# A nanobody interface with a cyanobacterial WGR domain protein

The target was a WGR domain-containing protein from Cyanophyceae, possibly a single domain of it. The binding site combined a strand surface, rich in arginine and glutamate, with an exposed hydrophobic loop. The binder was a 124-residue nanobody.

Target sequence: MPTYEMELWQTHRWQKETRYYICRLEQDLFGQWLISSEWGGLRVGRRRLREELYDTYDLALARLEQVNRKRIRRKYERALW

Starting binder: QVQLQQSGGGLVQAGGSLRLSCAASGRTSSIRDMGWFRQAPGKEREFVGGIRFTGGTTTYADSVRGRFTISRDDAKATVYLQMNSLKPEDTAVYYCATRPRSSSYDDLSPQDIWGQGTQVTVSS

Computed backbone of the complex, before any changes:
Amino acid sequence: MPTYEMELWQTHRWQKETRYYICRLEQDLFGQWLISSEWGGLRVGRRRLREELYDTYDLALARLEQVNRKRIRRKYERALW
Amino acid sequence: QVQLQQSGGGLVQAGGSLRLSCAASGRTSSIRDMGWFRQAPGKEREFVGGIRFTGGTTTYADSVRGRFTISRDDAKATVYLQMNSLKPEDTAVYYCATRPRSSSYDDLSPQDIWGQGTQVTVSS
Repeated sequence: MPTYEMELWQTHRWQKETRYYICRLEQDLFGQWLISSEWGGLRVGRRRLREELYDTYDLALARLEQVNRKRIRRKYERALW
Repeated sequence: QVQLQQSGGGLVQAGGSLRLSCAASGRTSSIRDMGWFRQAPGKEREFVGGIRFTGGTTTYADSVRGRFTISRDDAKATVYLQMNSLKPEDTAVYYCATRPRSSSYDDLSPQDIWGQGTQVTVSS
């Protein structure tokens, strides 16, 4: 059975005007740490996806923090949805 | 929603081969991986092998490496487990599973989705 440490998983949602960005710290089916990102337009446009595997939780967490800091620098606000 | 329908399996003599199928339906575009697991009576369910859809990378448990092969038919949203050189200790119920990508509105990742299970019996 895959071993999930679900208490460590995080979801962050960001919005700027009609654009959104979601990033998740999670594990894939095999238990490997994963940063899963999705972004696009709320009304129009194609959605983009990115999935990045990391050997350890600490590496994935560092990446998540980098992604979140970039959203703040780009003037995104946390979404309420 | 994703559903997984399994087929294949059955009774085979030691040294024989079987091919299991796992067909996905529903929101198949949310699937990014598929795993095979097995459970023998009185034992814990164990990982057999899996495939990541991006890049096609496969991984296998040591007990089946070199004998089992996982492949994918992109057009049919179906994953296969080719089992060669079967041994009596491979006797188990085999399950496929996936963890689909979460929807944009869910705070938690969805639960793993499991197929219904397929019996494989290997006689000596």

All structures and binding effects here were predicted by computation, and none was measured. Numbering is sequential along each chain rather than by an antibody scheme. Each design was built from and compared with the incumbent, the best so far.

## Around the target's Leu29 and Phe30

After p.Ile51Tyr, p.Ala97Tyr and p.Ser109Glu, the interface was predicted to be far less stable. The original residues had only grazed the target's Phe30, Leu29 and Trp9, respectively, and the variant had no reliable pose. The tyrosines may have crowded the nanobody's own fold.

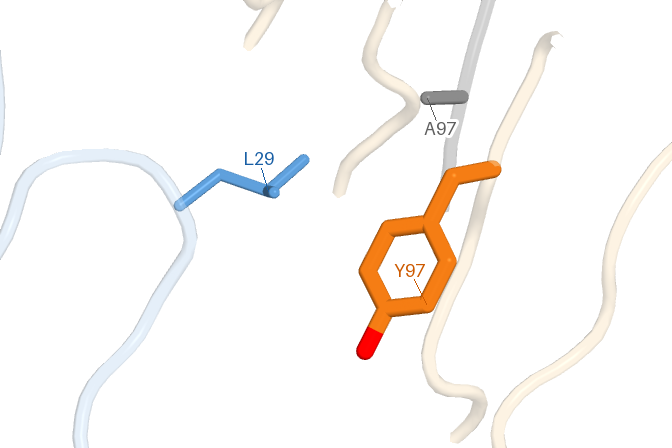
The p.Ala97Tyr substitution near target Leu29, with the old side chain gray, the new one orange and the target blue. In every panel, a dashed line is a polar contact in that particular model; some don't hold up in repeat predictions, and the text doesn't count them.

With p.Asp33Ser, p.Arg52Tyr and p.Tyr105Pro, predicted engagement remained about steady. Binder Ser33 removed a like-charge approach to target Asp28 but gave up contact with Leu29. Tyr52 traded a salt bridge to Asp28 for a hydrogen bond and packing, while Pro105 lay against the target's Tyr20 and Trp81. The pose shifted and binder Arg99 lost its salt bridge to Glu26, so gains and losses may have cancelled. The starting design remained the incumbent.

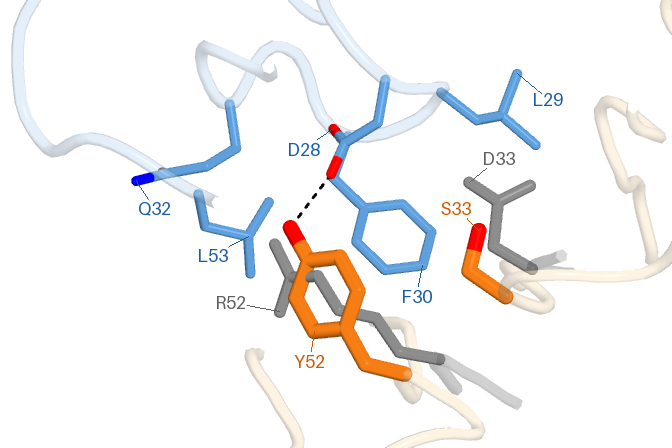
The p.Arg52Tyr and p.Asp33Ser substitutions beside target Asp28, Leu29, Phe30, Gln32 and Leu53.

## CDR3 and its neighbours on the strands

With p.Arg101Trp, p.Asp106Tyr and p.Leu108Asp in CDR3, the binder outperformed the incumbent in prediction, and all three were carried forward. Trp101 gave up arginine's salt bridge to target Glu51 but spread across Ser36, Leu49, Arg50 and Glu51, as a broad ring can. Tyr106 lost backbone hydrogen bonds to the target's Arg13 and Arg24. Asp108, at a position that had lacked steady contact, formed a salt bridge with Arg13 and a backbone hydrogen bond to Arg24. The separate contributions were not isolated.

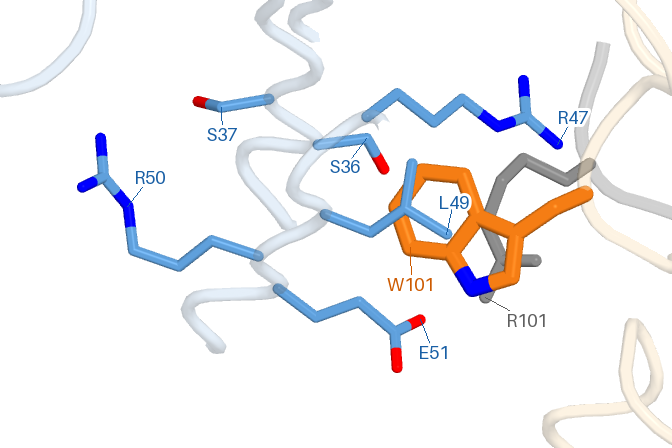
The p.Arg101Trp substitution among target Ser36, Leu49, Arg50 and Glu51.

The verdict on p.Arg99Leu with p.Ser104Thr was strongly destabilizing for predicted binding. Binder Arg99 had hydrogen-bonded to the backbone of target Gln27 and rested on Leu29, whereas Ser104 had only skirted Glu38 and Arg47. No dependable pose emerged. Leucine's side chain cannot donate that hydrogen bond, which may have mattered.

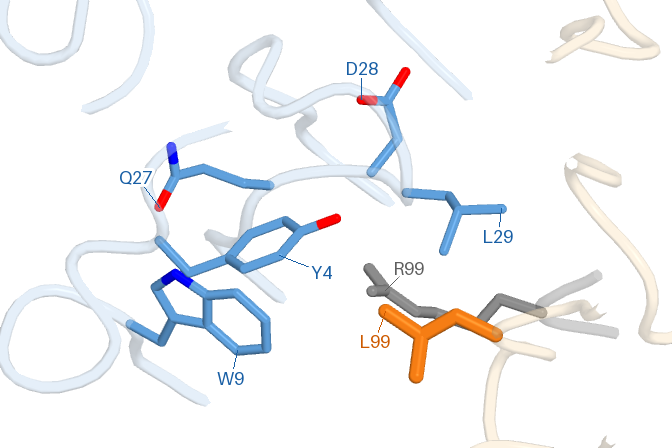
The p.Arg99Leu substitution near target Gln27, Asp28 and Leu29.

Carrying p.Arg32Leu and p.Asp112Gly, the binder was expected to bind much worse. Its Arg32, in CDR1, had formed salt bridges with the target's Glu26 and Glu51, while Asp112 had merely brushed Leu29. The variant could not be placed confidently, plausibly because leucine left those acids without a partner.

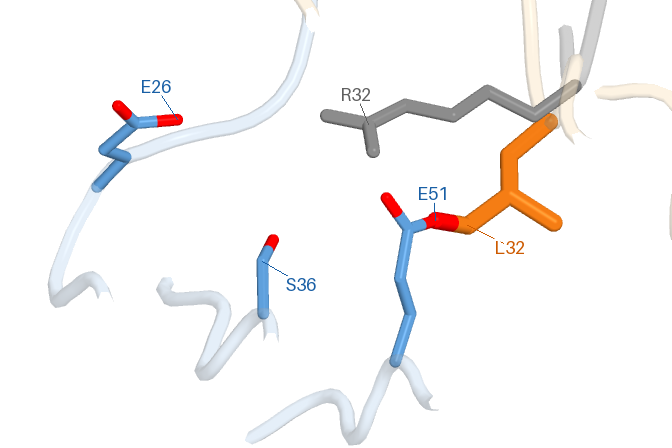
The p.Arg32Leu substitution beside target Glu26, Ser36 and Glu51.

After p.Thr98Asn and p.Tyr106Val, the modelled interface was far less stable. The replaced residues had made only marginal contact with target Leu29 and Arg13, respectively, and the variant's pose was uncertain. The contacts did not explain the loss.

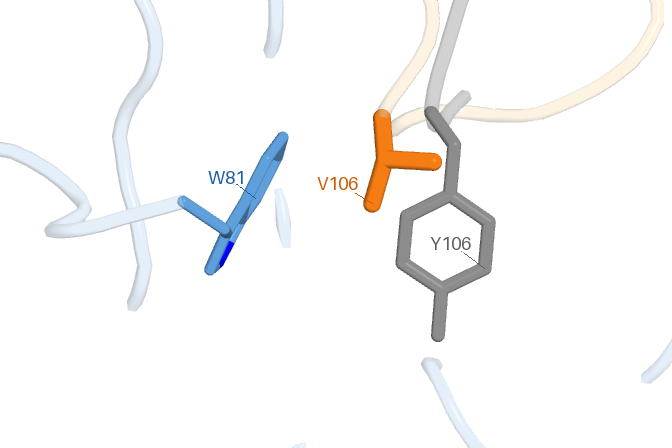
The p.Tyr106Val substitution near target Trp81.

With p.Arg52Met, p.Arg99Leu and p.Asp108Trp, computed engagement faded sharply. These removed the side chains that had formed salt bridges with target Asp28 (from Arg52) and Arg13 (from Asp108), and hydrogen-bonded to Gln27 (from Arg99). No trustworthy pose remained, perhaps because so much polar anchoring went at once.

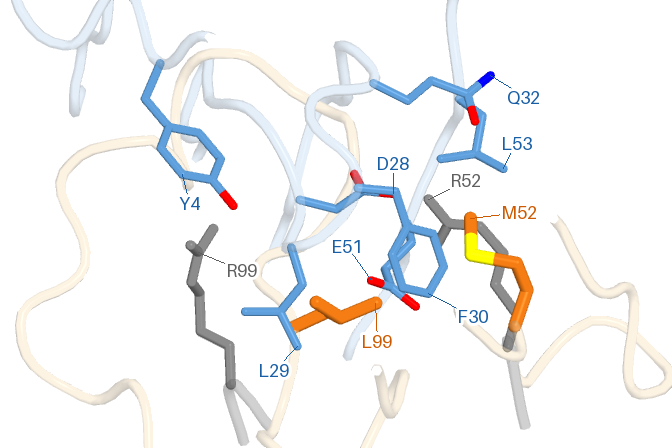
The p.Arg52Met and p.Arg99Leu variant laid onto the earlier design's pose, near target Asp28, Leu29, Phe30 and Leu53.

## CDR1 and CDR3 in combination

With p.Asp33Arg, p.Met34Phe and p.Ser102Glu in place, the binder was predicted to underperform the incumbent by a wide margin. Arg33 exchanged packing on target Leu29 for a salt bridge to Glu51, and Phe34, like the methionine, hardly reached Phe30. Glu102 lost serine's backbone hydrogen bond to target Arg47 and lay near the acidic Glu38. Binder Arg99 took over the Glu26 salt bridge from Arg32. The new charge pairs apparently did not compensate for the disruption.

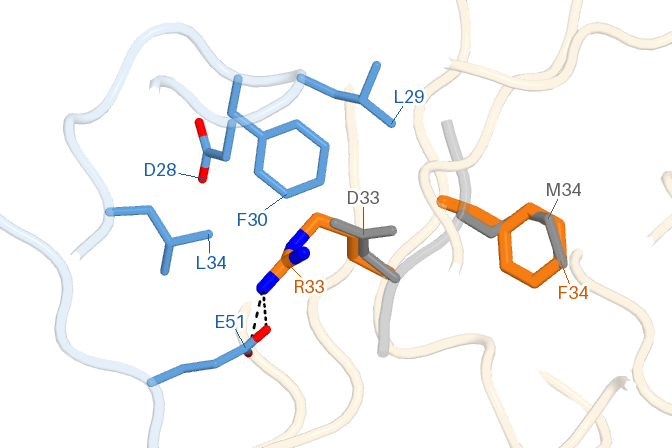
The p.Asp33Arg and p.Met34Phe substitutions near target Asp28, Leu29, Phe30 and Glu51.

The pairing of p.Arg32Tyr and p.Tyr105Phe was computed to be strongly destabilizing for binding. Tyr32 could not replace arginine's salt bridges to target Glu26 and Glu51. Binder Tyr105 had nestled among the target's Tyr20, Leu42 and Trp81, hydrogen-bonding to the Leu42 backbone through a hydroxyl that phenylalanine lacks. With no reliable pose, either change could have been responsible.

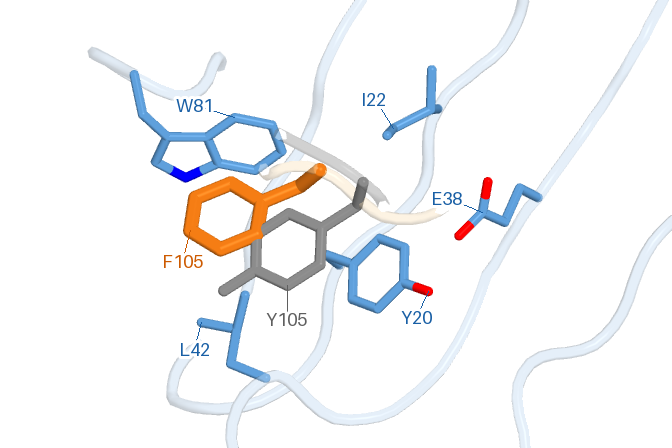
The p.Tyr105Phe substitution among target Tyr20, Ile22, Leu42 and Trp81.

With p.Arg27Tyr, p.Arg99Tyr and p.Ser102Asp, the binder was expected to bind far worse. Binder Arg27 had sat close to the like-charged target Arg47, while Arg99 and Ser102 had hydrogen-bonded to Gln27 and Arg47, respectively. The pose became uncertain. Any relief of repulsion was presumably outweighed by replacing Arg99 or making position 102 acidic.

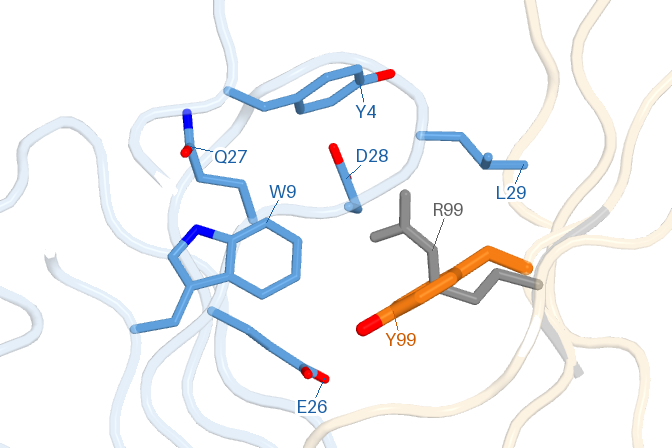
The p.Arg99Tyr variant laid onto the earlier design's pose, near target Glu26, Gln27 and Leu29.

## The patch at the target's Tyr20 and Trp81

After p.Tyr105Phe and p.Asp107Leu, the interface was predicted to be much less stable. Phe105 kept its packing and added target Ile22, but lost hydrogen bonds to Arg13 and Leu42. Leu107 preserved the backbone hydrogen bonds to Arg13 and Arg24. Removing an acid near those arginines may have hurt, though the contacts did not fully explain so large a drop.

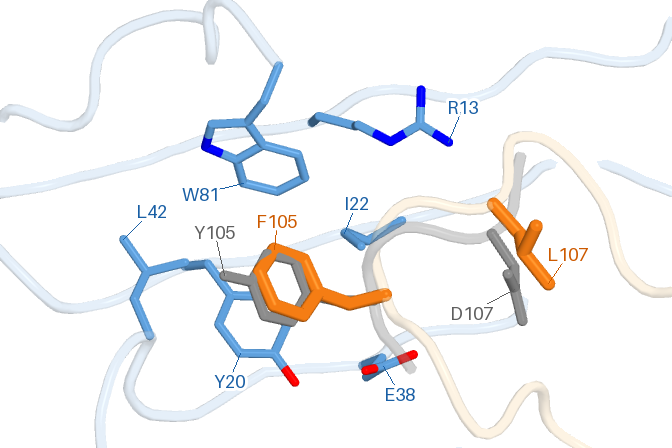
The p.Tyr105Phe and p.Asp107Leu substitutions near target Arg13, Tyr20, Ile22, Leu42 and Trp81.

With p.Tyr105Phe, p.Asp107Glu and p.Asp108Trp, predicted engagement faded. Phe105 again packed without tyrosine's hydrogen bonds, and Glu107 made no lasting contact. Trp108 lay on target Arg24 but forfeited the salt bridge to Arg13. The loop had probably loosened its hold on both arginines.

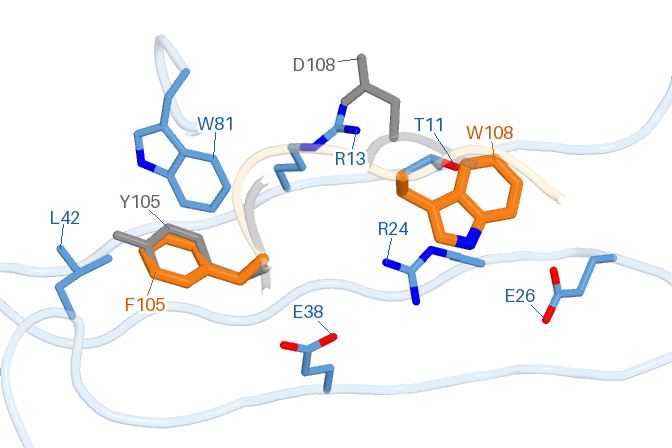
The p.Tyr105Phe and p.Asp108Trp substitutions near target Arg13, Arg24, Leu42 and Trp81.

With p.Thr54Ser and p.Tyr105Pro, the binder outperformed the incumbent in the model and replaced it. Neither residue at CDR2 position 54 made steady target contact. Pro105 let go of target Leu42 but kept the backbone hydrogen bond to Arg13 and the packing on Tyr20 and Trp81, and binder Tyr106 now also met Trp81. Proline may have stiffened the loop in a suitable shape. The tyrosine hydroxyl was evidently dispensable here.

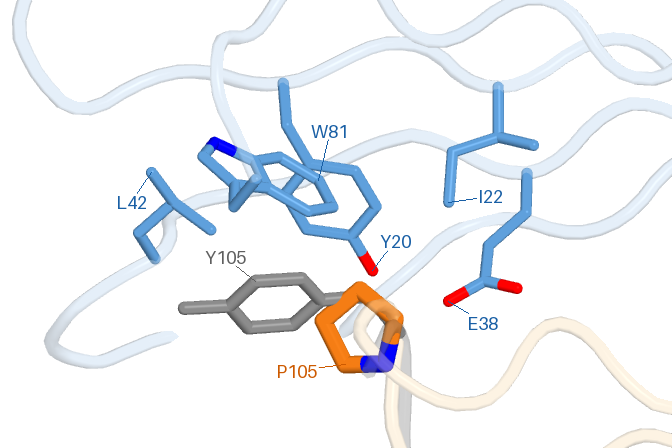
The p.Tyr105Pro substitution among target Tyr20, Leu42 and Trp81.

The verdict on p.Thr59Tyr with p.Pro105Leu was roughly neutral for predicted binding, and neither was kept. Tyr59 retained contact with target Phe30 and added a hydrogen bond to Gln32, while Leu105 extended its packing to Ile22. Binder Arg52 lost its contacts with Phe30 and Gln32, though it gained a salt bridge to Glu51, suggesting that contacts were largely redistributed.

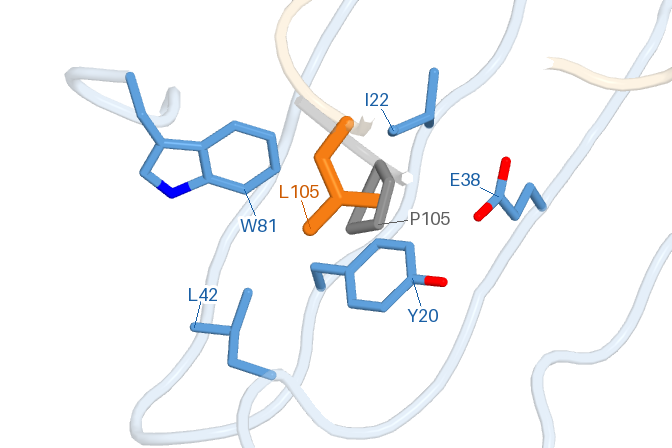
The p.Pro105Leu substitution among target Tyr20, Ile22 and Trp81.

## The target's Glu26 to Phe30 stretch

With p.Arg52Tyr and p.Ser102Arg, the binder was expected to bind better and became the incumbent. Tyr52 replaced the salt bridge to target Asp28 with a hydrogen bond and packing, still covering Phe30 and Leu53. Arg102 kept the backbone hydrogen bond to Arg47, lay along the like-charged Arg24, and took over the Glu26 salt bridge from binder Arg32. Tyr52 had appeared earlier in a neutral design, but with different partners, so neither substitution could be credited alone.

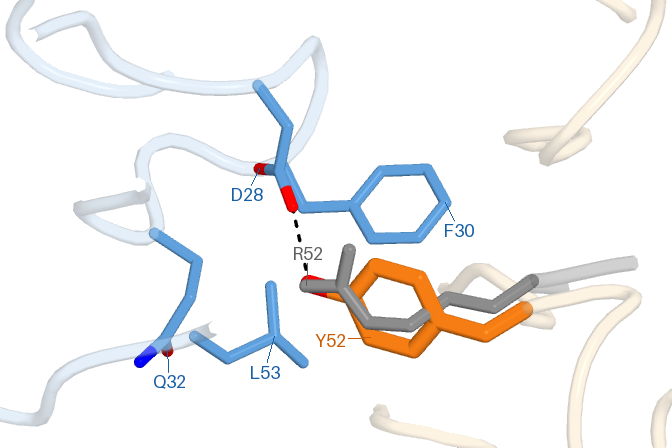
The p.Arg52Tyr substitution beside target Asp28, Phe30, Gln32 and Leu53.

After p.Gly35Ile and p.Asp112Ile, the computed interface was far less stable. Where the original residues had scarcely reached the target, both isoleucines pressed on Leu29, and Ile35 also on Phe30. However, binder Phe37 lost Leu29, Arg45 lost its backbone hydrogen bond to target Met1, and Asp107 lost its bond to Arg13. The added bulk may have wedged the partners apart.

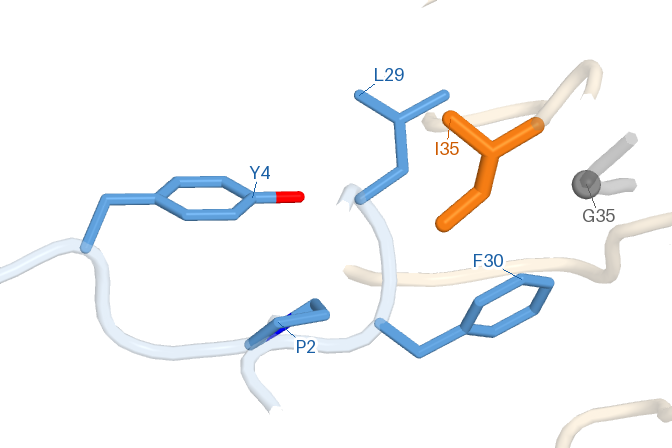
The p.Gly35Ile substitution near target Leu29 and Phe30.

## The whole interface

The best design carried p.Arg52Tyr, p.Thr54Ser, p.Arg101Trp, p.Ser102Arg, p.Tyr105Pro, p.Asp106Tyr and p.Leu108Asp. It was predicted to bind far better than the start, with a confidently modelled interface.

Final binder: QVQLQQSGGGLVQAGGSLRLSCAASGRTSSIRDMGWFRQAPGKEREFVGGIYFSGGTTTYADSVRGRFTISRDDAKATVYLQMNSLKPEDTAVYYCATRPWRSSPYDDSPQDIWGQGTQVTVSS

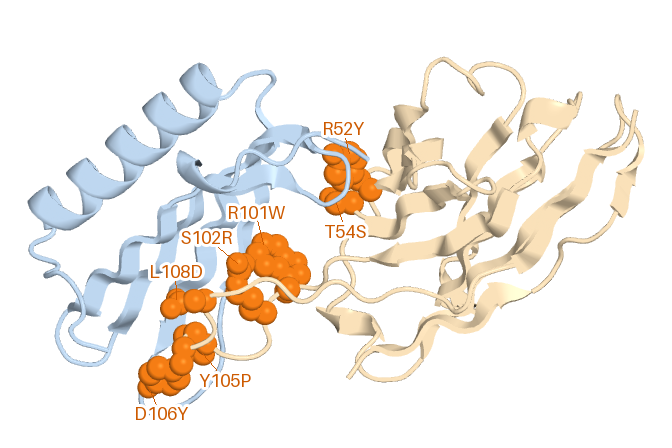
The final complex, with the target pale blue, the binder pale orange and side chains that differ from the start as orange spheres.

The predictions favored aromatic cover for the target's hydrophobic loop: binder Phe37 on Leu29, and Phe47 and Tyr52 on Phe30, with Tyr52 also hydrogen-bonding to Asp28. On the strands, they favored a broad ring at binder position 101 over target Leu49, and arginines at 32, 102 and 99 for target Glu51, Glu26 and the Gln27 backbone, respectively. The target's Tyr20 and Trp81 suited proline at 105, or possibly leucine, with Tyr106 alongside. Its Arg13 and Arg24 suited binder Asp107, bonding through the backbone, and Asp108, pairing with Arg13.

The predictions disfavored designs that replaced binder Arg32, Arg99, Asp107 or Asp108, put an acid at 102 or phenylalanine at 105, or added bulk at 34, 35, 51 or 97. Because substitutions always came in groups, these cautions apply most firmly to the combinations tried.